Side-chain edits in a nanobody designed against PilZ

The target was the pilus assembly protein PilZ from Cellvibrionaceae.

Target sequence: MNNQPPSSEQRQEYRLNSHETVFIELASASHDGQQPEEILVSQSVDISANGLQVLVNQPLEMNRILPVAVSLEDLETPINLITEVKWIIADETNEQWMVGLALLESDDTRLGEWKHLIAQRLLDTPE

Starting nanobody, numbered sequentially along the chain: QVQLQESGGGLVQAGGSLRLSCAASGSISKIYAMTWYRQAPGKQREWVATMLVTGSTNYASSVEGRFTLSRDNAKNTVYLQMNSLKPEDTAVYYCNLKTPYGQYWGQGTQVTVSS

Predicted complex (target, then binder):
């Protein structure tokens, strides 16, 4: 169970220590309304142009593709992104998991807007 | 729609305590994440603390150990207990509710800590 973040993904990448609310879609609602969507609510530990680290209270599976919505205080609606689980680290109690999510390119996401916002936040230091 | 109302602000001497309340009302079936922000004069708004629907809480390092979130599910209210207040805690405190589809803000409550 060695899911340490790869050093190359962490090295030289600018990261913001950030506590954004992250909504992770574990299951889509069925089209007939019989099965509601399943959403895991979490908080980021840090964010970057290419990824998120989040703290969750249930295990996720490696390499799983997960739609997420990130709520930012300065935007009325969350930014929707598509992610892949790249690593998972359980805490000492096995009650929480730190999860590394890589952002994926997709025509249906606001990835460009996300990268712009991260860049702007880095330029606003110190605030 | 959801409406948030903060209360409990006021003037207090350094070292004192206040308890802020954020009451949620309206058409909401689940409170996903309740967050407190604060904004001091001339400064950008900063994150203070968040309580998730799971009960998990997290705090900014500047307030950890002094501020505590709690929740009264029967009243749809989240509380921020602020102890050992410092003049640096002087700000307008805003309650915020985040959902997968949007967010809502209260009007703010003034907290003033005199030395």
């Amino acid at each position: 169970m060695n899911n340490q973040p790869p050093s190359s993904e962490q090295r030289q990448e600018y990261r913001l220590n950030s506590h954004e609310t992250v909504f992770i879609e574990l299951a889509s609602a069925s089209h007939d309304g019989q099965q509601p969507e399943e959403i895991l609510v979490s908080q980021s530990v840090d964010i970057s142009a290419n990824g998120l680290q989040v703290l969750v209270n249930q295990p996720l599976e490696m390499n799983r593709i997960l739609p997420v919505a990130v709520s930012l205080e300065d935007l009325e609606t969350p930014i929707n992104l598509i992610t892949e689980v790249k690593w998972i680290i359980a805490d000492e109690t096995n009650e929480q998991w730190m999860v590394g999510l890589a952002l994926l390119e997709s025509d249906d996401t606001r990835l460009g807007e996300w990268k712009h916002l991260i860049a702007q936040r880095l330029l606003d230091t110190p605030e | 729609q959801v409406q948030l109302q903060e209360s409990g602000g006021g003037l207090v001497q350094a070292g004192g305590s206040l308890r802020l309340s954020c009451a949620a009302s309206g058409s909401i079936s689940k409170i996903y994440a309740m967050t407190w922000y604060r904004q001091a004069p001339g400064k950008q708004r900063e994150w203070v603390a968040t309580m998730l629907v799971t009960g998990s809480t997290n705090y900014a390092s500047s307030v950890e150990g002094r501020f505590t979130l709690s929740r009264d599910n029967a009243k749809n209210t989240v509380y921020l207990q602020m102890n050992s207040l410092k003049p640096e805690d002087t700000a307008v405190y805003y309650c915020n509710l985040k959902t997968p589809y949007g967010q809502y803000w209260g009007q703010g409550t003034q907290v003033t800590v005199s030395s």

All structures were generated by a model, and the effects on binding were predicted from those interfaces rather than measured.

The first candidate changed Thr99 to Asp in the binder's CDR3, where threonine had only grazed target Phe23 and Pro78. Predicted affinity decreased sharply, and the starting design remained the running best. No reliable pose emerged, but a charge may have been poorly tolerated beside these nonpolar residues.

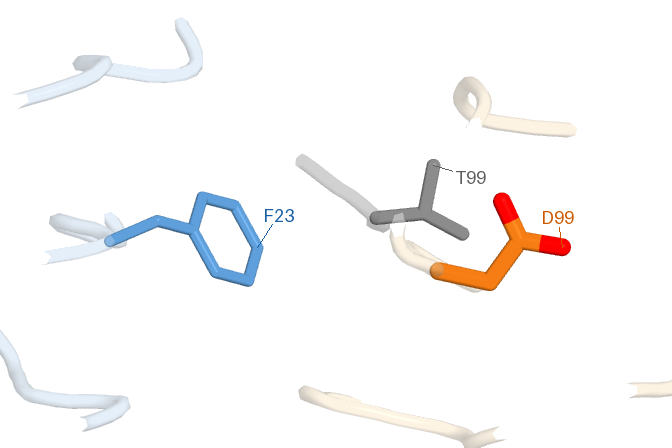
Thr99 to Asp near target Phe23, overlaid on the earlier pose, with the old side chain gray, the new one orange and target residues blue. These views use one predicted model apiece and draw its polar contacts as dashes; only those that persist from model to model count as bonds in the text.

Two CDR2 edits, Leu52 to Tyr and Asn58 to Thr, were tried together. Leu52 had rested against target Val41 and Ser42, while Asn58 had brushed target His19 and Gln43. This candidate was a far poorer predicted binder than the starting design. It could not be placed with confidence, and the effects of the two edits could not be separated.

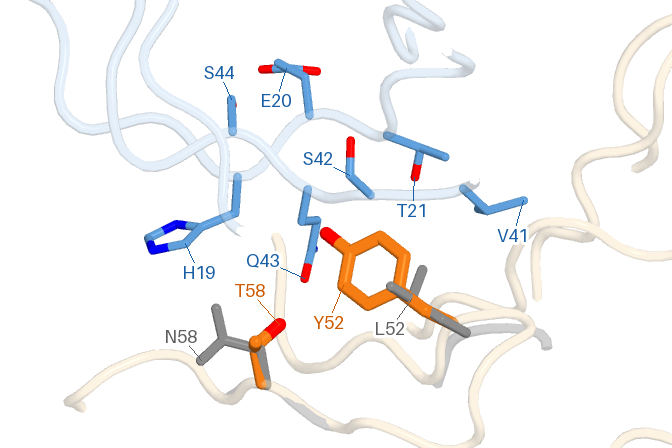
Leu52 to Tyr and Asn58 to Thr, overlaid on the earlier pose near target His19, Val41, Ser42 and Gln43.

In CDR3, Gly102 to Thr replaced a residue in faint contact with target loop residues Glu76, Thr77 and Pro78. Predicted affinity increased, and the candidate became the running best. Thr102 formed a hydrogen bond to the backbone of target Glu76, which probably helped fasten CDR3 to that loop.

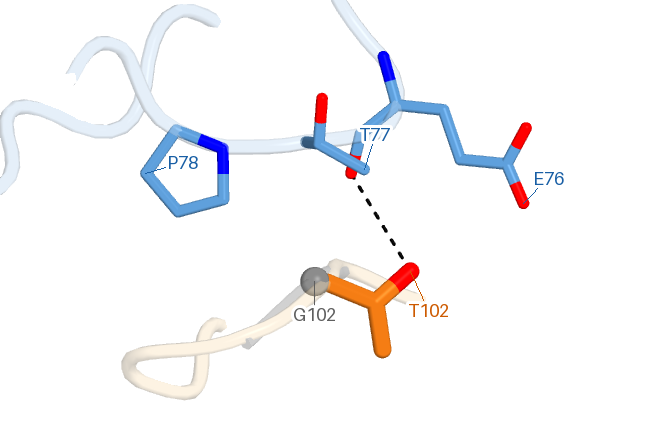
Gly102 to Thr beside target Glu76, Thr77 and Pro78.

The next candidate combined Leu52 to Trp with Thr102 to Asp, altering both the leucine on target Val41 and Ser42 and the new partner of target Glu76. The pair was predicted to weaken binding greatly. No dependable pose was obtained, so crowding by tryptophan and repulsion between aspartate and the acidic target loop remained only possibilities.

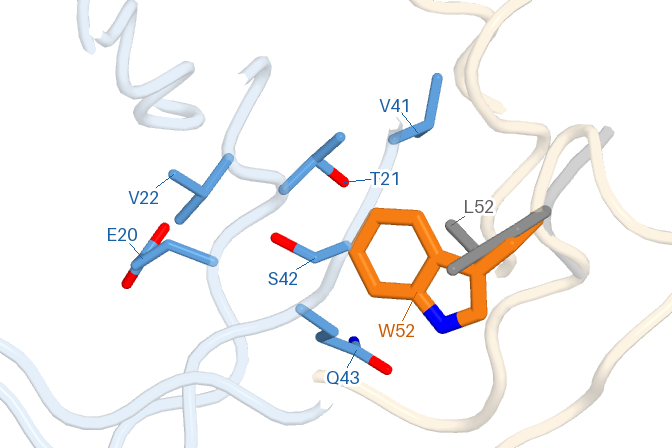
Leu52 to Trp, overlaid on the earlier pose near target Thr21, Val41, Ser42 and Gln43.

Lys98 to Gln changed a CDR3 residue that lay against target Thr21 and Ser71. The edit was expected to hurt severely, and the model found no convincing arrangement of the complex. Lysine's length, or its positive charge near the target's acidic loop, may have mattered.

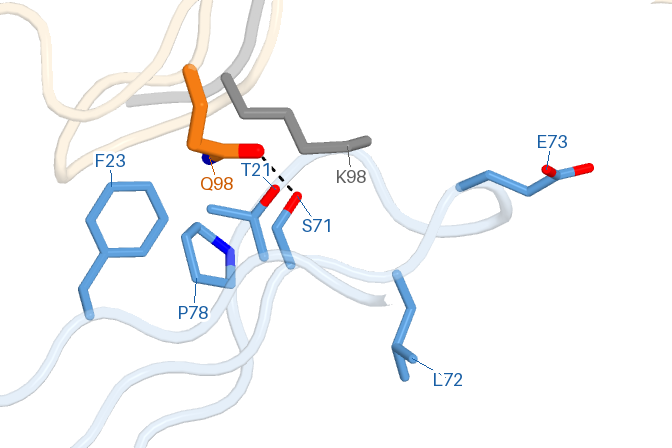
Lys98 to Gln with target Thr21, Phe23, Ser71 and Glu73.

Leu52 to Tyr was then paired with Thr102 to Ile. The leucine had contacted target Val41 and Ser42, and the threonine had bonded to the target backbone at Glu76. A large decrease in predicted affinity followed, with no trustworthy pose. Isoleucine shares threonine's branched shape but lacks its hydroxyl, a plausible cost that could not be distinguished from any effect of the tyrosine.

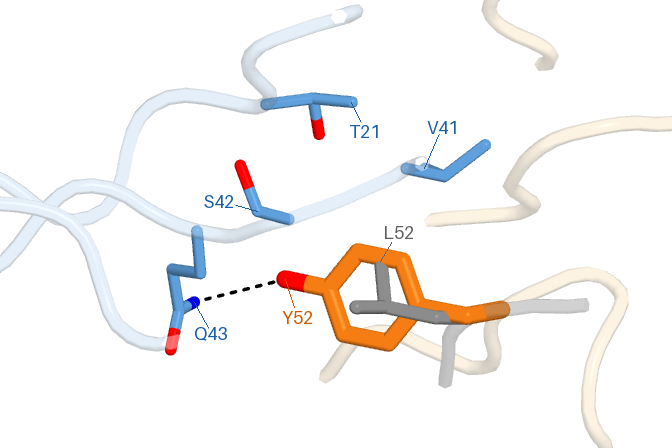
Leu52 to Tyr with target Thr21, Val41, Ser42 and Gln43.

Another candidate joined Ile31 to Asn in CDR1 with Pro100 to Ile in CDR3. Ile31 had made no consistent target contact, whereas Pro100 had rested on target Phe23 and Ile39. The result was a far better predicted binder and became the running best, carrying both edits alongside Thr102. Asn31 packed against target Ile39 and Val41, and Ile100 kept proline's partners, although binder Tyr32 lost its packing against target Phe23. Better coverage of this hydrophobic strand surface was a likely explanation, but neither edit could be credited alone.

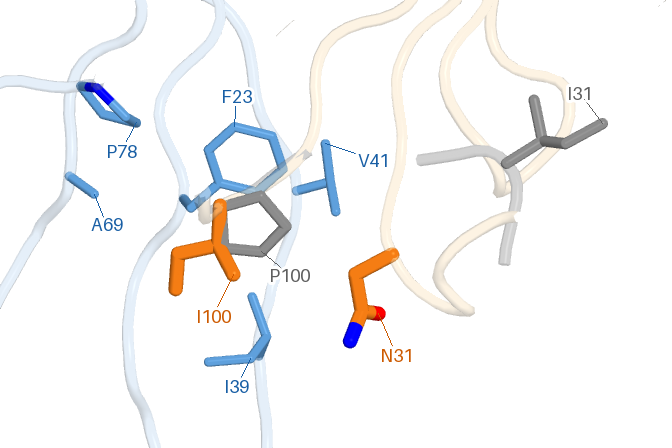
Pro100 to Ile and Ile31 to Asn with target Phe23, Ile39 and Val41.

Asn31 to Phe next replaced the asparagine lying on target Ile39 and Val41. Predicted affinity decreased steeply, and the binder's placement became uncertain. Although the patch was hydrophobic, it may have suited a compact side chain better than a rigid ring.

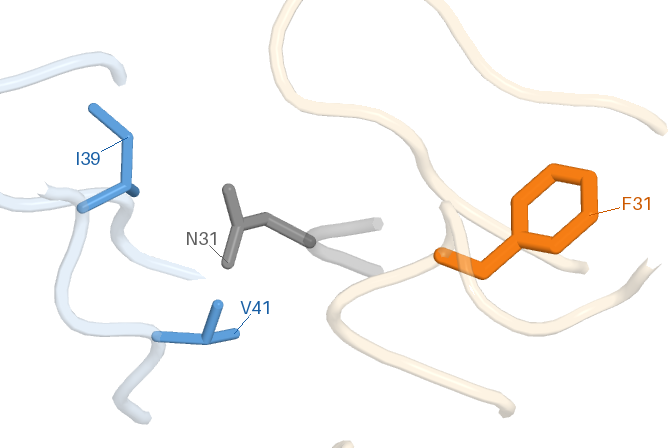
Asn31 to Phe, overlaid on the earlier pose beside target Ile39 and Val41.

Thr99 to Ser and Tyr101 to Met were introduced together in CDR3. In the running best, Thr99 had only skimmed target Phe23 and Pro78, and Tyr101 had lightly touched target Glu37, Glu76, Thr77 and Pro78. The combination was expected to hurt considerably. The new residues kept these marginal contacts except the one with Glu37. Elsewhere, binder Arg45 lost its salt bridge to target Glu73 and binder Ile100 its packing on target Ile39, suggesting a disturbance beyond the edited sites.

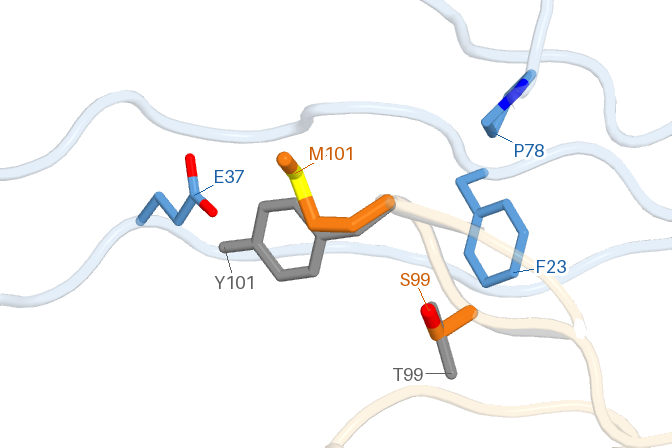
Tyr101 to Met and Thr99 to Ser with target Phe23, Glu37 and Pro78.

Thr99 to Trp put a large ring at the position bordering target Phe23 and Pro78. This gave a much poorer predicted binder with no well-defined pose. The ring may have distorted CDR3.

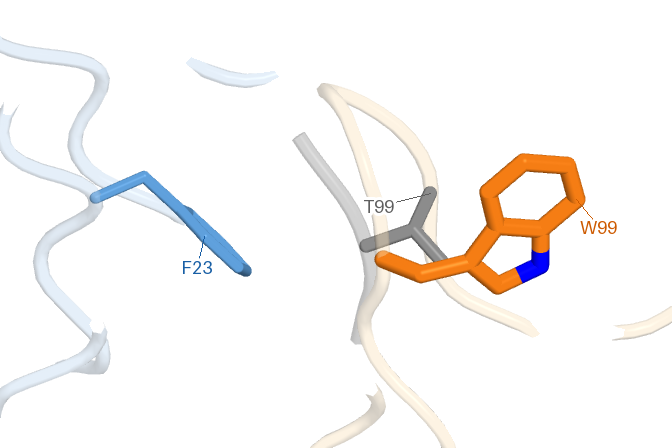
Thr99 to Trp, overlaid on the earlier pose near target Phe23.

Thr99 to Ile placed a branched, nonpolar residue at the same site of faint contact with target Phe23 and Pro78. It too was predicted to weaken binding greatly and left the pose unresolved. Threonine's sparse contacts did not explain why charged, aromatic and aliphatic replacements all fared badly, so it may instead have supported the shape of CDR3.

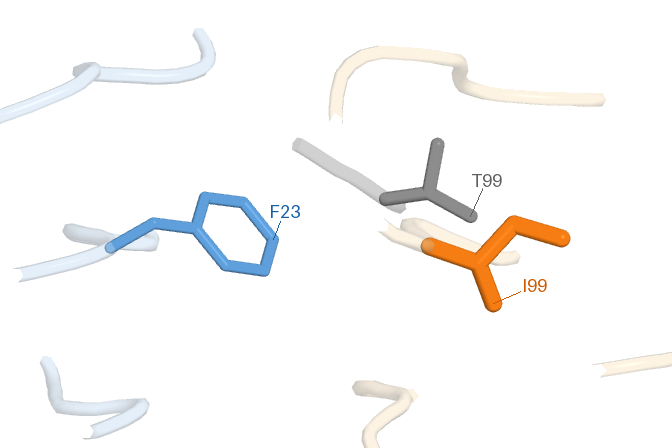
Thr99 to Ile, overlaid on the earlier pose near target Phe23.

Leu52 to Tyr was also combined with Thr102 to Ser, at the positions that contacted target Val41 and Ser42 and the target Glu76 backbone, respectively. Predicted affinity decreased. Both new residues preserved those contacts, but binder Asn31 no longer packed against target Val41, and binder Thr50 lost its hydrogen bond and packing with target Gln43. Because these losses lay along the strand facing position 52, tyrosine was the likelier cause, though it was never tested alone.

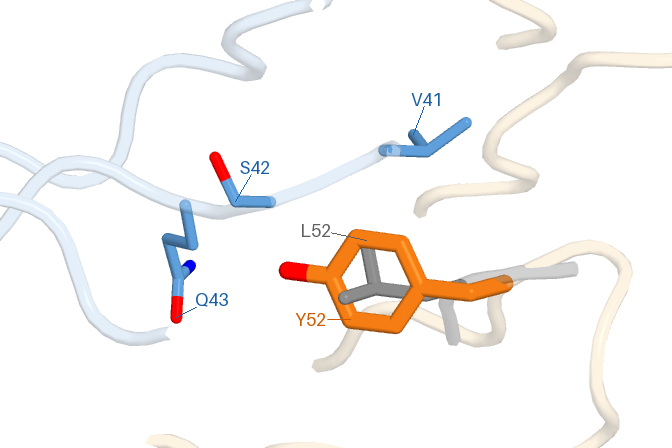
Leu52 to Tyr beside target Val41, Ser42 and Gln43.

Tyr101 to Trp enlarged an aromatic residue in loose contact with target Glu37, Glu76, Thr77 and Pro78. Predicted affinity was essentially unchanged, and the running best kept tyrosine. Tryptophan merely brushed target Thr77 and Pro78, consistent with a peripheral position that accepted either ring.

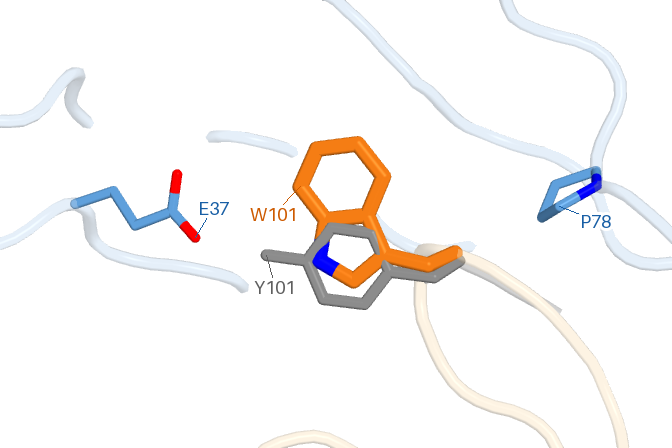
Tyr101 to Trp with target Glu37 and Pro78.

Tyr32 to Val in CDR1 was tried with Lys98 to Leu. Tyr32 had grazed target Phe23 and Val41, and Lys98 had leaned on target Ser71. Together the edits were predicted to weaken binding substantially. Val32 retained a faint contact with target Val41, while Leu98 packed against target Thr21, Phe23 and Ser71. However, binder Ala33 and Ile100 lost their packing on target Thr21 and Ile39, respectively, and binder Thr50 lost its hydrogen bond to target Gln43. The added local packing apparently came with a worse fit elsewhere.

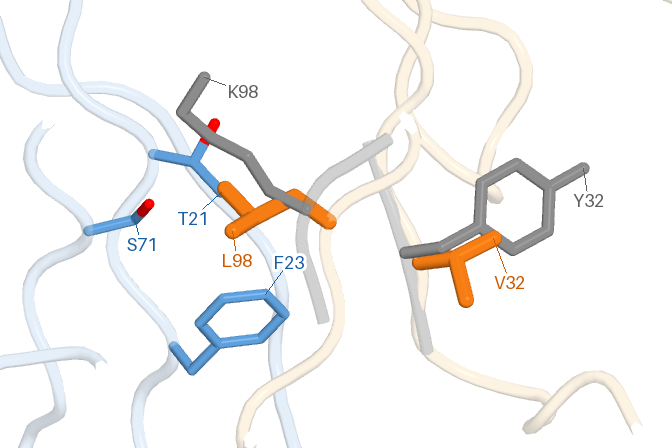
Lys98 to Leu and Tyr32 to Val with target Thr21, Phe23 and Ser71.

Ala33 to Glu lengthened a small CDR1 side chain that sat against target Thr21. The edit was expected to hurt greatly. Glu33 kept that packing and added a hydrogen bond to Thr21, but binder Asn31 and Leu52 both lost their packing on target Val41. The longer, charged residue may have pushed its neighbors off that hydrophobic side chain.

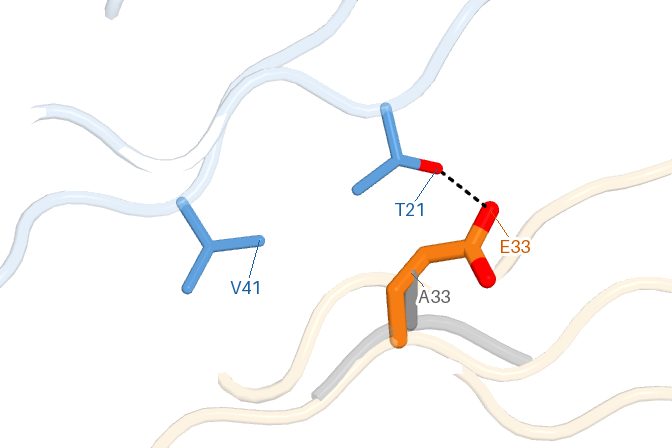
Ala33 to Glu with target Thr21 and Val41.

Leu52 to Phe was combined with Asn58 to Ser. Leu52 had covered target Val41 and Ser42, and Asn58 had only just reached target His19 and Gln43. Predicted affinity stayed about level, and neither edit was kept. Phe52 extended the packing to target Gln43, Ser58 hydrogen-bonded to that residue, and binder Lys98 gained packing on target Phe23. These gains seemed to be offset, as binder Asn31 and Ala33 lost packing on target Val41 and Thr21, respectively, and binder Thr50 lost its hydrogen bond to Gln43.

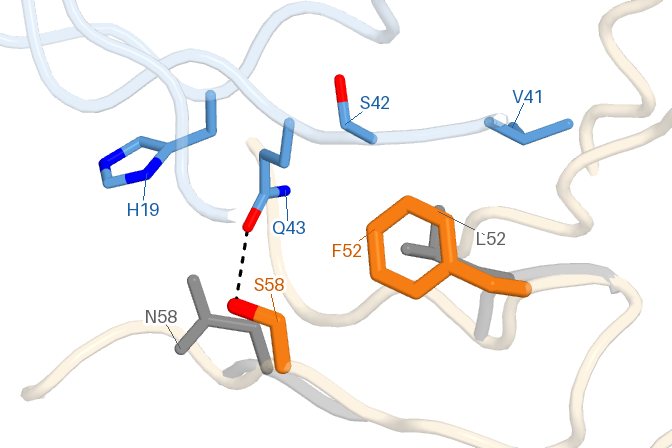
Leu52 to Phe and Asn58 to Ser with target His19, Val41, Ser42 and Gln43.

The best design overall carried Ile31 to Asn, Pro100 to Ile and Gly102 to Thr. It was a far better predicted binder than the starting nanobody, and its interface was modelled with confidence.

Final sequence: QVQLQESGGGLVQAGGSLRLSCAASGSISKNYAMTWYRQAPGKQREWVATMLVTGSTNYASSVEGRFTLSRDNAKNTVYLQMNSLKPEDTAVYYCNLKTIYTQYWGQGTQVTVSS

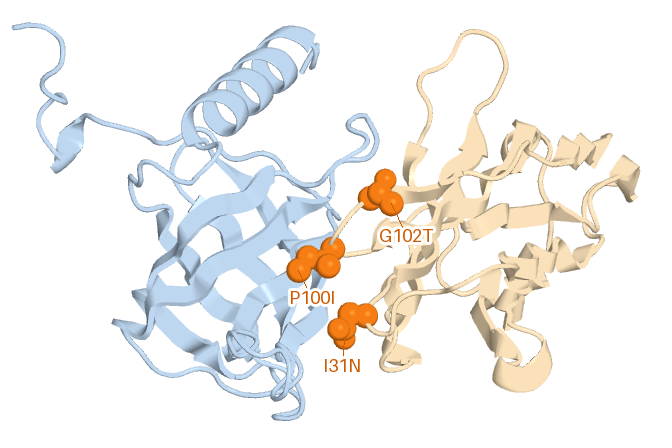
The final complex, with the target pale blue, the binder pale orange and side chains that differ from the start shown as orange spheres.

Taken together, the predictions favored covering the target's hydrophobic strand residues with side chains of moderate size: binder Ile100 on target Phe23 and Ile39, binder Asn31 on target Ile39 and Val41, and binder Leu52 and Val53 on target Val41. Around this patch, a small Ala33, a hydrogen-bonding Thr50, an aromatic Trp47 and a long, basic Lys98 in the binder met target Thr21, Gln43, His19 and Ser71, respectively. At the target's acidic loop, the predictions favored polar side chains that bonded to its backbone, with binder Thr102 reaching target Glu76 and binder Gln103 reaching target Leu72, Glu73 and Leu75. The binder's framework also held Glu73 through a salt bridge from Arg45 and packing from Tyr37 and Trp105.

The predictions argued against replacing binder Thr99 or Lys98, and against phenylalanine at position 31 or glutamate at position 33. Tyrosine and tryptophan at position 52 were also disfavored, although only in paired edits, and a candidate with phenylalanine there broke even. New contacts brought no predicted benefit when binder Asn31 lost its packing on target Val41 or binder Thr50 lost its hydrogen bond to target Gln43.